The target is NAD-dependent protein deacetylase 1.

Target sequence: MRLIASDLRSGVERLGDMIAEAKTIVPFTGAGISTECGIPDFRSPGGIWTRNRPIPFDGFVASQEARDESWRRRFAMEETFAAARPGRGHRALASLYRAGKVPAVITQNIDNLHQASGFAHEHVIELHGNTTYARCVGCGQTYQLDWVKRRFDQDGAPNCTVCDEPVKTATISFGQMMPEEEMQRATALSRACDLFIAIGSSLVVWPAAGFPMMAKRAGARLVIINREPTEQDDIADLVIRHDIGETLGPFVGN

Starting minibinder: MDLRNYKAIVDRNGRITLWVYDPDERRIKEYRFSFDELLERYGLEDFPSPEELRRALAKEIRR

This is the structural model for those sequences.
Amino acid sequence: MRLIASDLRSGVERLGDMIAEAKTIVPFTGAGISTECGIPDFRSPGGIWTRNRPIPFDGFVASQEARDESWRRRFAMEETFAAARPGRGHRALASLYRAGKVPAVITQNIDNLHQASGFAHEHVIELHGNTTYARCVGCGQTYQLDWVKRRFDQDGAPNCTVCDEPVKTATISFGQMMPEEEMQRATALSRACDLFIAIGSSLVVWPAAGFPMMAKRAGARLVIINREPTEQDDIADLVIRHDIGETLGPFVGN
Amino acid sequence: MDLRNYKAIVDRNGRITLWVYDPDERRIKEYRFSFDELLERYGLEDFPSPEELRRALAKEIRR
């Protein structure tokens, strides 16, 4: 039975009851959890391709010019990512994680803020990868972005020091392999939880948008917390259409 | 063409827009379908799993 909270206070009280009753809570997060942290929502309706067409993986690998442009775009955002700190939503989920209620978080985000809030890296399921570090496309060797920046300023986008293949942000590009392990882990978590909480996502971007119903069909209660209506509000047991930080702030731990 | 990496958006009007990298043409291709017709054609429930949708989309772009 669907309940749209009539106000913030009643929504927070109902959410608190559901959290207390749950044994295993799986949060699913999108860009909205990070907007109070200064990370803009890059997924504008109709706008994905209007300013900067994505650089596909094969193009990145084949062209120094494409690699340089990809890194230039990333470094243009460095101040934004470097300044960002976990918000109230991230801290609330970390509190539930420390309490043993949340085994892992599933995220569409690439900003590393769940890790910064205290989640172990292996308990953050990054469906779209991570933009705060880099990886060799050939051998998987990881690099810090400041190392990449120093090389970039001297000679453009660098190659791996181990295998001489290009170094790319650890995000998932078009034409690059889907993160199969992460998708399998997200599937298992969705099917095994008794409370699934979708936070800050319009739930229209696939494949990630399929997880809330998967959890619901497996018997979980579904909560959607998003400032705007989502395409999946009708299947939720509770919908809270309020500021995410205000909604989750009461659960920031002890 | 296998959909090993894709992005799709389903809008409020029930249209699905699919972006797929085509390695033969070396570009990102855009496809548009009716979401409801896609679900009906491939016998899917209203909110398919990520894998069910991937398989249906893979079949649809080959039509």

Every structure and every verdict on binding here came from computational prediction, not from measurement.

The first design, A8V, ranked far worse than the starting binder. A8, in the binder's first strand, had formed a backbone hydrogen bond with the target's W206, but the valine variant could not be placed reliably. A branched side chain may have crowded this close pairing of backbones.

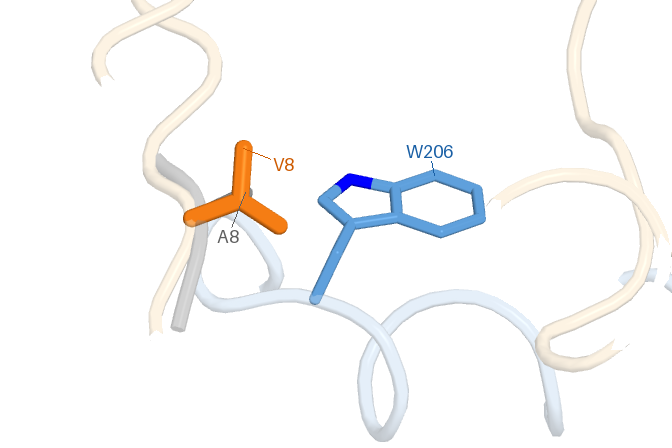
A8V beside the target's W206, with the old side chain in gray, the new one in orange and target residues in blue. The close-ups each come from a single predicted structure, whose polar contacts are dashed; only those that persist from model to model count as bonds in the text.

P48W was predicted to be severely damaging. The binder's loop proline had rested against the target's W206, and tryptophan left no dependable binding arrangement. Its bulk, or the loss of proline's rigidity, could have been responsible.

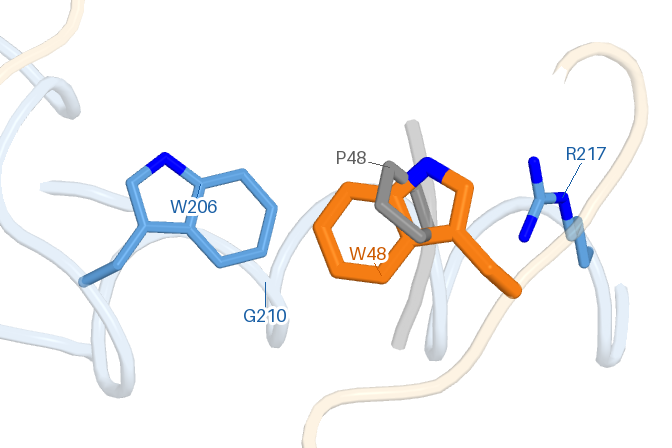
P48W laid onto the earlier pose, with the target's W206, G210 and R217.

Combining E45M and F47M in the same loop gave a design that ranked lower than the start. M45 could not keep the glutamate's salt bridge to the target's R217, although the binder's E52 formed one instead. M47 lost the phenylalanine's contacts with the target's M213 and I235 and its backbone hydrogen bond to R217, lying against W206, E231 and Q232. Either substitution might have caused the decline.

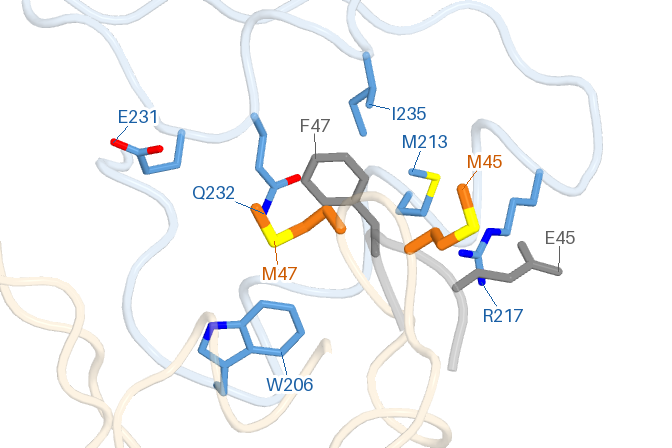
E45M and F47M with the target's W206, M213, R217, E231, Q232 and I235.

D46V also ranked below the start. This loop aspartate had only grazed the target's R217, and valine merely brushed R217 and M213. Elsewhere, the binder's Y6, I9 and W19 lost packing while K7 and I28 gained contacts, leaving no clear local explanation.

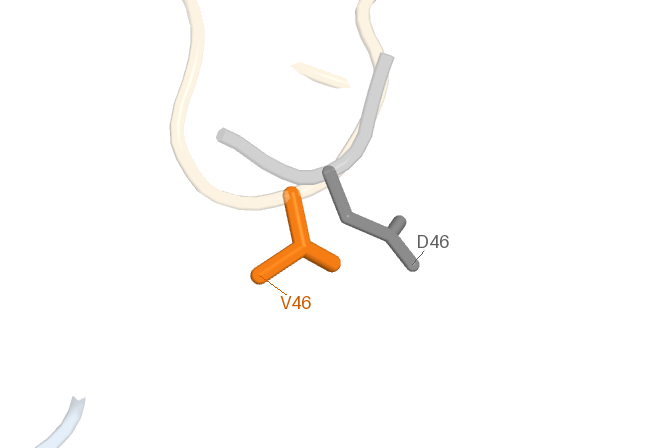
D46V, with no target residue close enough to be drawn.

N5R was predicted to be damaging. Just before the first strand, asparagine had lightly touched the target's I172, S173, Q176 and M178, whereas arginine leaned on M177. The same distant contacts changed as with D46V, so they said little about arginine itself.

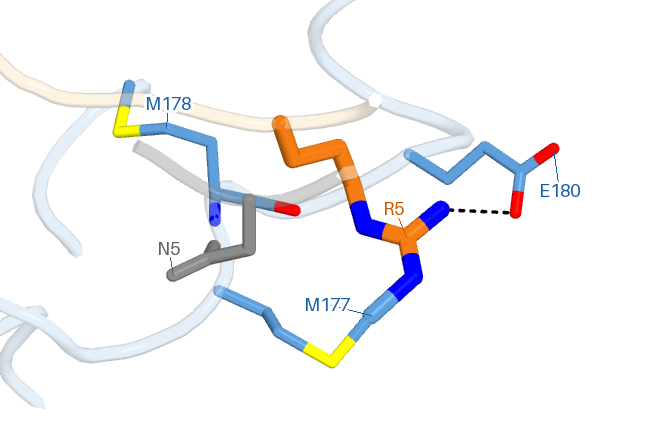
N5R with the target's M177, M178 and E180, the old binder laid onto the new pose.

The pair I28Y and F47L ranked far lower than the start, and its position on the target was uncertain. I28, in the third strand, had lain against the target's W49, P54 and F174, and F47 against M213, Q232 and I235. Two separate patches were altered at once, so neither substitution could be singled out.

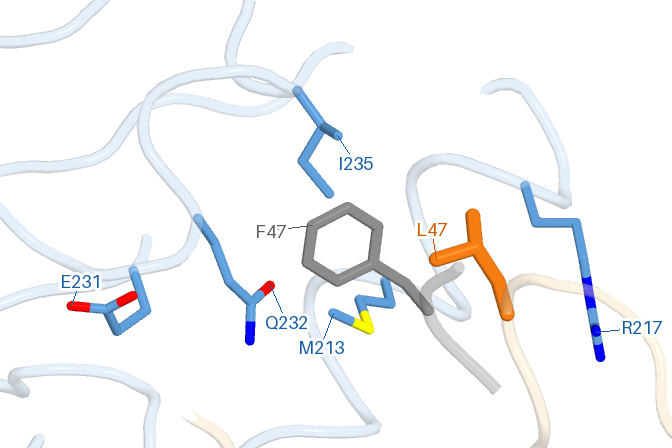
F47L with the target's M213, R217, E231, Q232 and I235.

D46E was predicted to be advantageous and became the best design so far. Where aspartate had hardly reached the target's R217, E46 made a backbone hydrogen bond to it. The pose shifted, and the binder's K7 gained contacts with the target's H128, I172 and M178, while R4 and Y6 let go of M178. Since the new bond at position 46 used the backbone, the longer side chain may have helped indirectly, by resettling the loop.

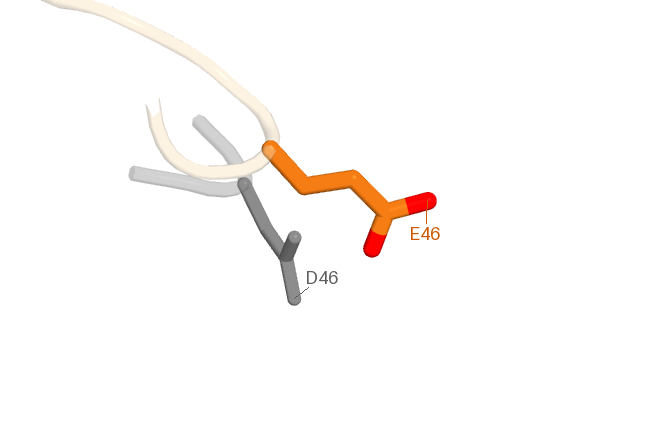
D46E, with no target residue near enough to appear.

Added to that design, Y6R ranked much worse. The first-strand tyrosine had packed against the target's W206 and P207, and with arginine no trustworthy complex emerged. A flexible, charged side chain was probably a poor replacement for an aromatic ring on this nonpolar surface.

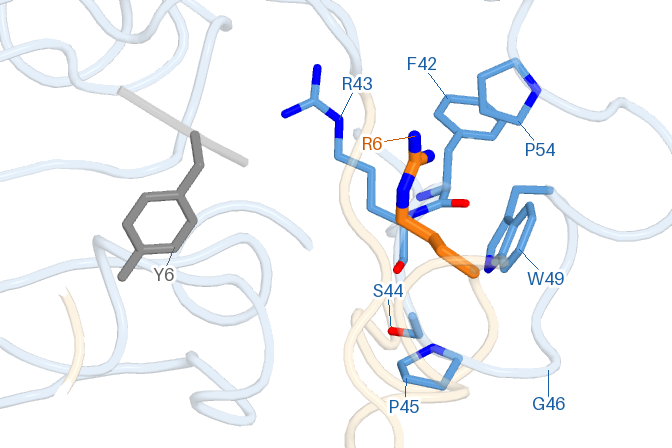
Y6R laid onto the earlier pose, with target residues including F42, R43, W49 and P54.

K7E with P50I ranked lower than the D46E design. In a shifted pose, E7 formed a salt bridge with the target's R43 and stayed against F174 and V205, but lost the lysine's contacts with H128 and M178 and its hydrogen bond to the I172 backbone. I50, in the second helix, gained the target's W206 and gave up M214. The new salt bridge evidently did not offset the combined changes.

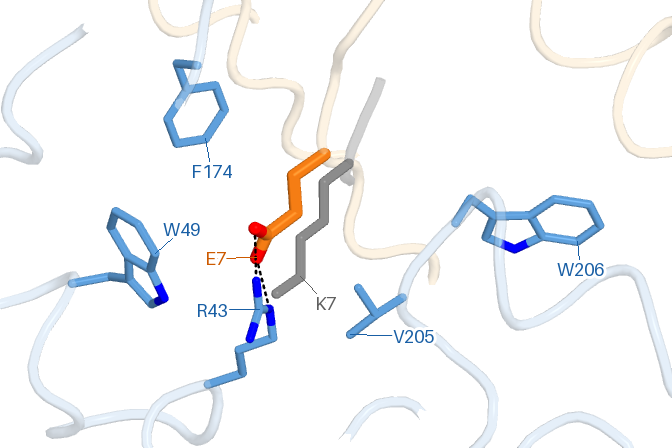
K7E with the target's R43, W49, F174, V205 and W206, the old binder laid onto the new pose.

On its own, K7R was predicted to be damaging. Arginine preserved the positive charge, yet of the lysine's target partners it retained only F174, and the pose moved. Charge alone thus seemed insufficient at this position.

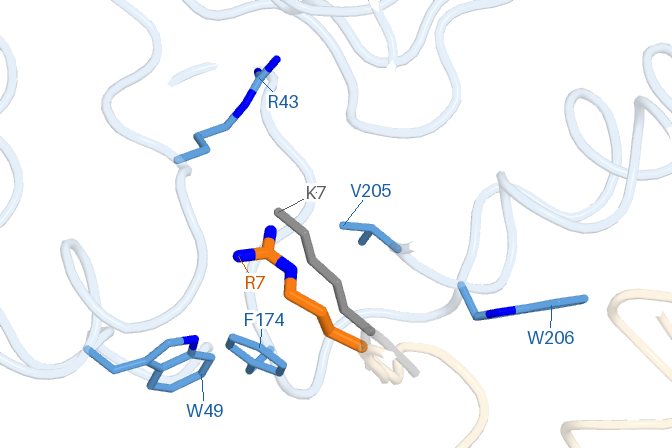
K7R with the target's R43, W49, F174, V205 and W206, the old binder laid onto the new pose.

P50I alone ranked worse than the best design so far. Isoleucine kept the proline's contacts with the target's P207, G210 and F211, again exchanging M214 for W206. The binder's E46 also lost its backbone hydrogen bond to the target's R217, suggesting that the substitution disturbed the preceding loop.

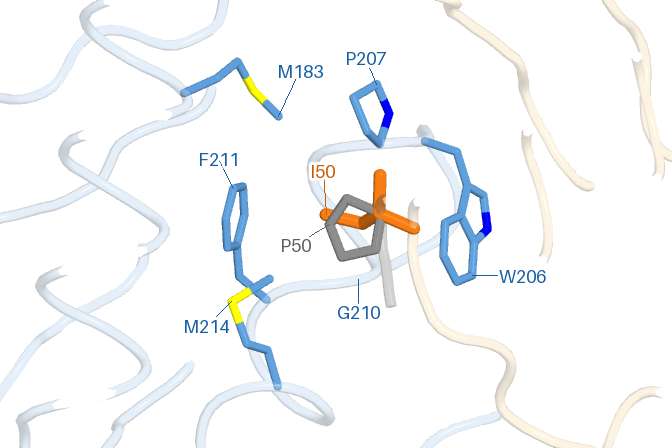
P50I with the target's M183, W206, P207, G210, F211 and M214.

E45Q ranked lower as well. In the D46E design, E45 had scarcely contacted the target's R217, while glutamine both packed against it and hydrogen-bonded to it. However, the binder's E52 lost its salt bridge to that arginine, so the substitution may have traded a charged pair for a less useful neutral one.

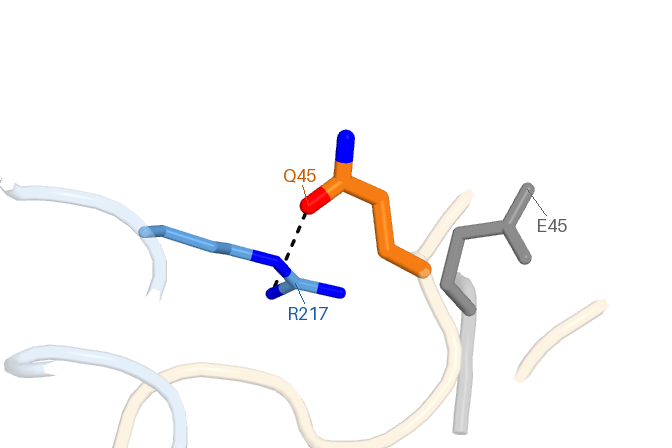
E45Q beside the target's R217.

F47H together with P50I ranked higher, making this the best design so far. Histidine retained the phenylalanine's packing with the target's M213, Q232 and I235 and its backbone hydrogen bond to R217, lost E231, and added a hydrogen bond to D234. I50 lay against the target's P207, G210 and F211. Because P50I alone had ranked lower, the gain pointed to H47, whose polar ring plausibly suited a nonpolar patch edged by an aspartate. The design improved even though the binder's E46 now sat near the like-charged D234.

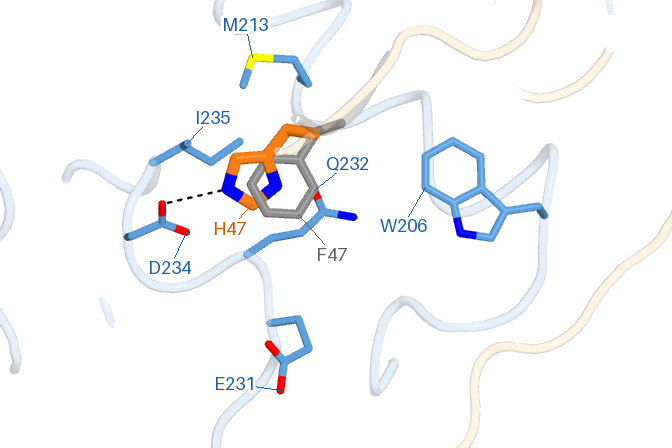
F47H with the target's W206, M213, E231, Q232, D234 and I235.

On this new background, W19I with L53W was predicted to be strongly damaging. Position 19, in the second strand, still touched the target's W49 and F174, and position 53, in the second helix, still touched W206. With the same partners retained and some packing gained elsewhere, the contacts did not explain the drop.

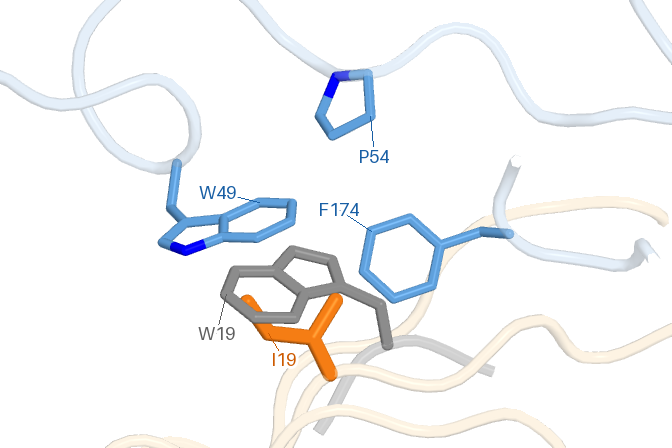
W19I with the target's W49, P54 and F174.

A design carrying A8M and I50S ranked far worse and had no reliable placement. Methionine enlarged the residue paired with the target's W206 backbone, while serine removed nonpolar bulk from beside the target's P207, G210 and F211. Either change could have undermined the fit.

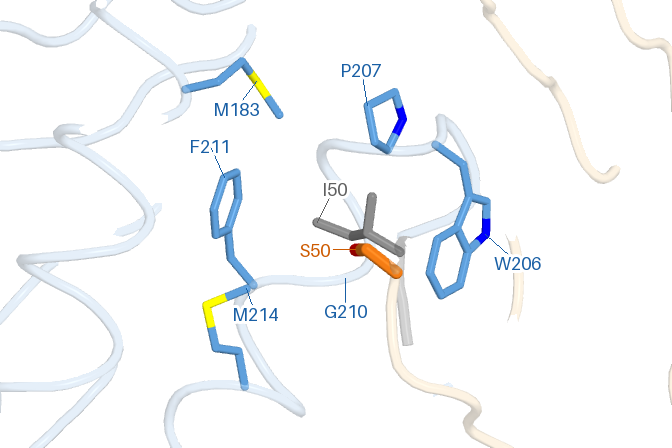
I50S with the target's M183, W206, P207, G210, F211 and M214.

A8F with R12F likewise ranked far lower. F8 kept the backbone hydrogen bond to the target's W206 and added packing against it, although the binder's Y6 lost that tryptophan. In the following loop, F12 met the target's P45, S202 and V204, where arginine had only skimmed P45. The added contacts did not account for the result, but it fitted the poor showing of the other larger residues at position 8.

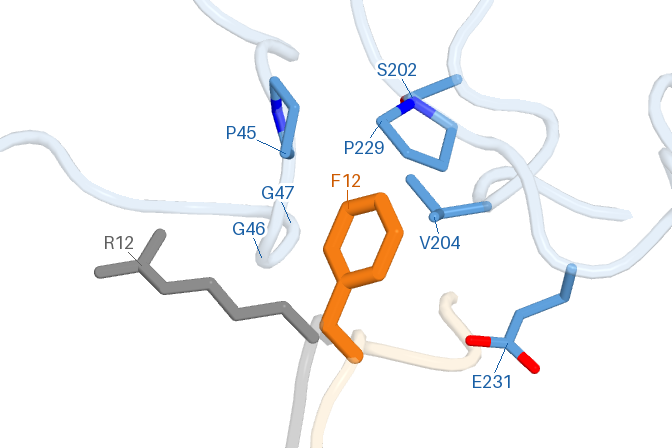
R12F with target residues including P45, S202, V204 and E231.

The prediction for K7T with I28F was severely damaging. The short threonine touched only the target's F174, losing the lysine's reach to H128 and V205, while F28 contacted the target's P56 as isoleucine had. The visible loss was at position 7, though the pairing left the blame unresolved.

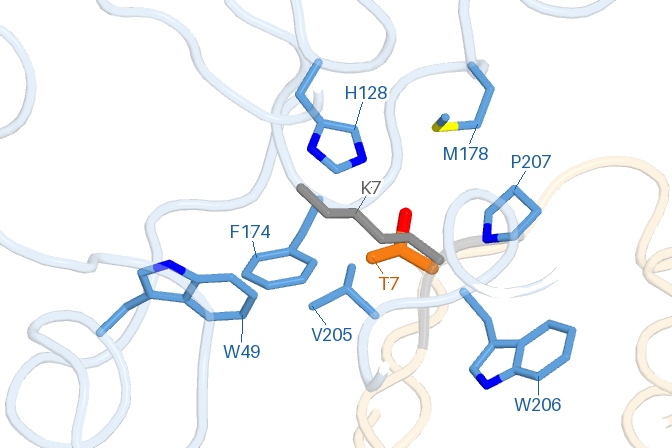
K7T with the target's W49, H128, F174, M178, V205, W206 and P207.

K7R with R54E ranked better than the best design so far and replaced it. R7 gave up the target's H128 but kept F174 and V205, added M178 and hydrogen-bonded to the S173 backbone. In the second helix, R54 had made no steady target contact, and E54 just grazed the target's P207. The binder's E52 regained its salt bridge to the target's R217. K7R had ranked lower alone on an earlier background, so the gain could have come from R54E, the changed context or the combination.

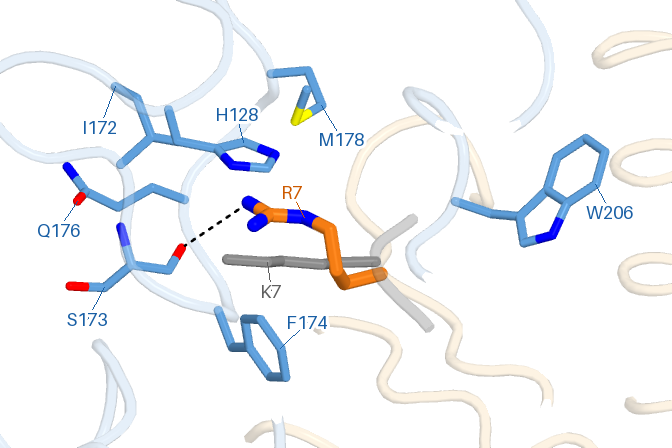
K7R with the target's H128, I172, S173, F174, Q176, M178 and W206.

That design was the best overall. It carried K7R, D46E, F47H, P50I and R54E, ranked far higher than the start and had a confidently predicted interface.

Final minibinder: MDLRNYRAIVDRNGRITLWVYDPDERRIKEYRFSFDELLERYGLEEHPSIEELERALAKEIRR

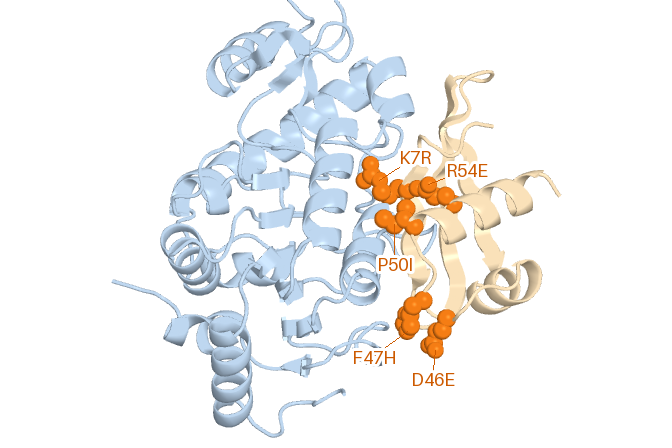
The final complex, with the target in pale blue, the binder in pale orange and side chains that differ from the start as orange spheres.

For this target, the predictions favored a binder strand whose A8 and V10 paired through their backbones with the target's W206 and V204. They preferred small alanine at position 8, aromatic tyrosine at position 6 against the target's W206 and P207, and a long, positive side chain at position 7 along F174 and V205, with lysine or arginine depending on context. The best design also kept W19 against the target's F174 and I28 against P56, although neither was varied alone.

In the binder's loop and second helix, the predictions favored glutamate at 45 and 46, proline at 48, and histidine at 47, which could both pack against the target's M213 and I235 and hydrogen-bond to D234. Nonpolar residues at 50 and 53 covered the target's surface from W206 to F211, with isoleucine at 50 succeeding only alongside H47, and E52 paired with the target's R217. The predictions argued against enlarging position 8, placing tryptophan at 48, introducing arginine at 5 or 6, or removing the negative charge at 45 or 46.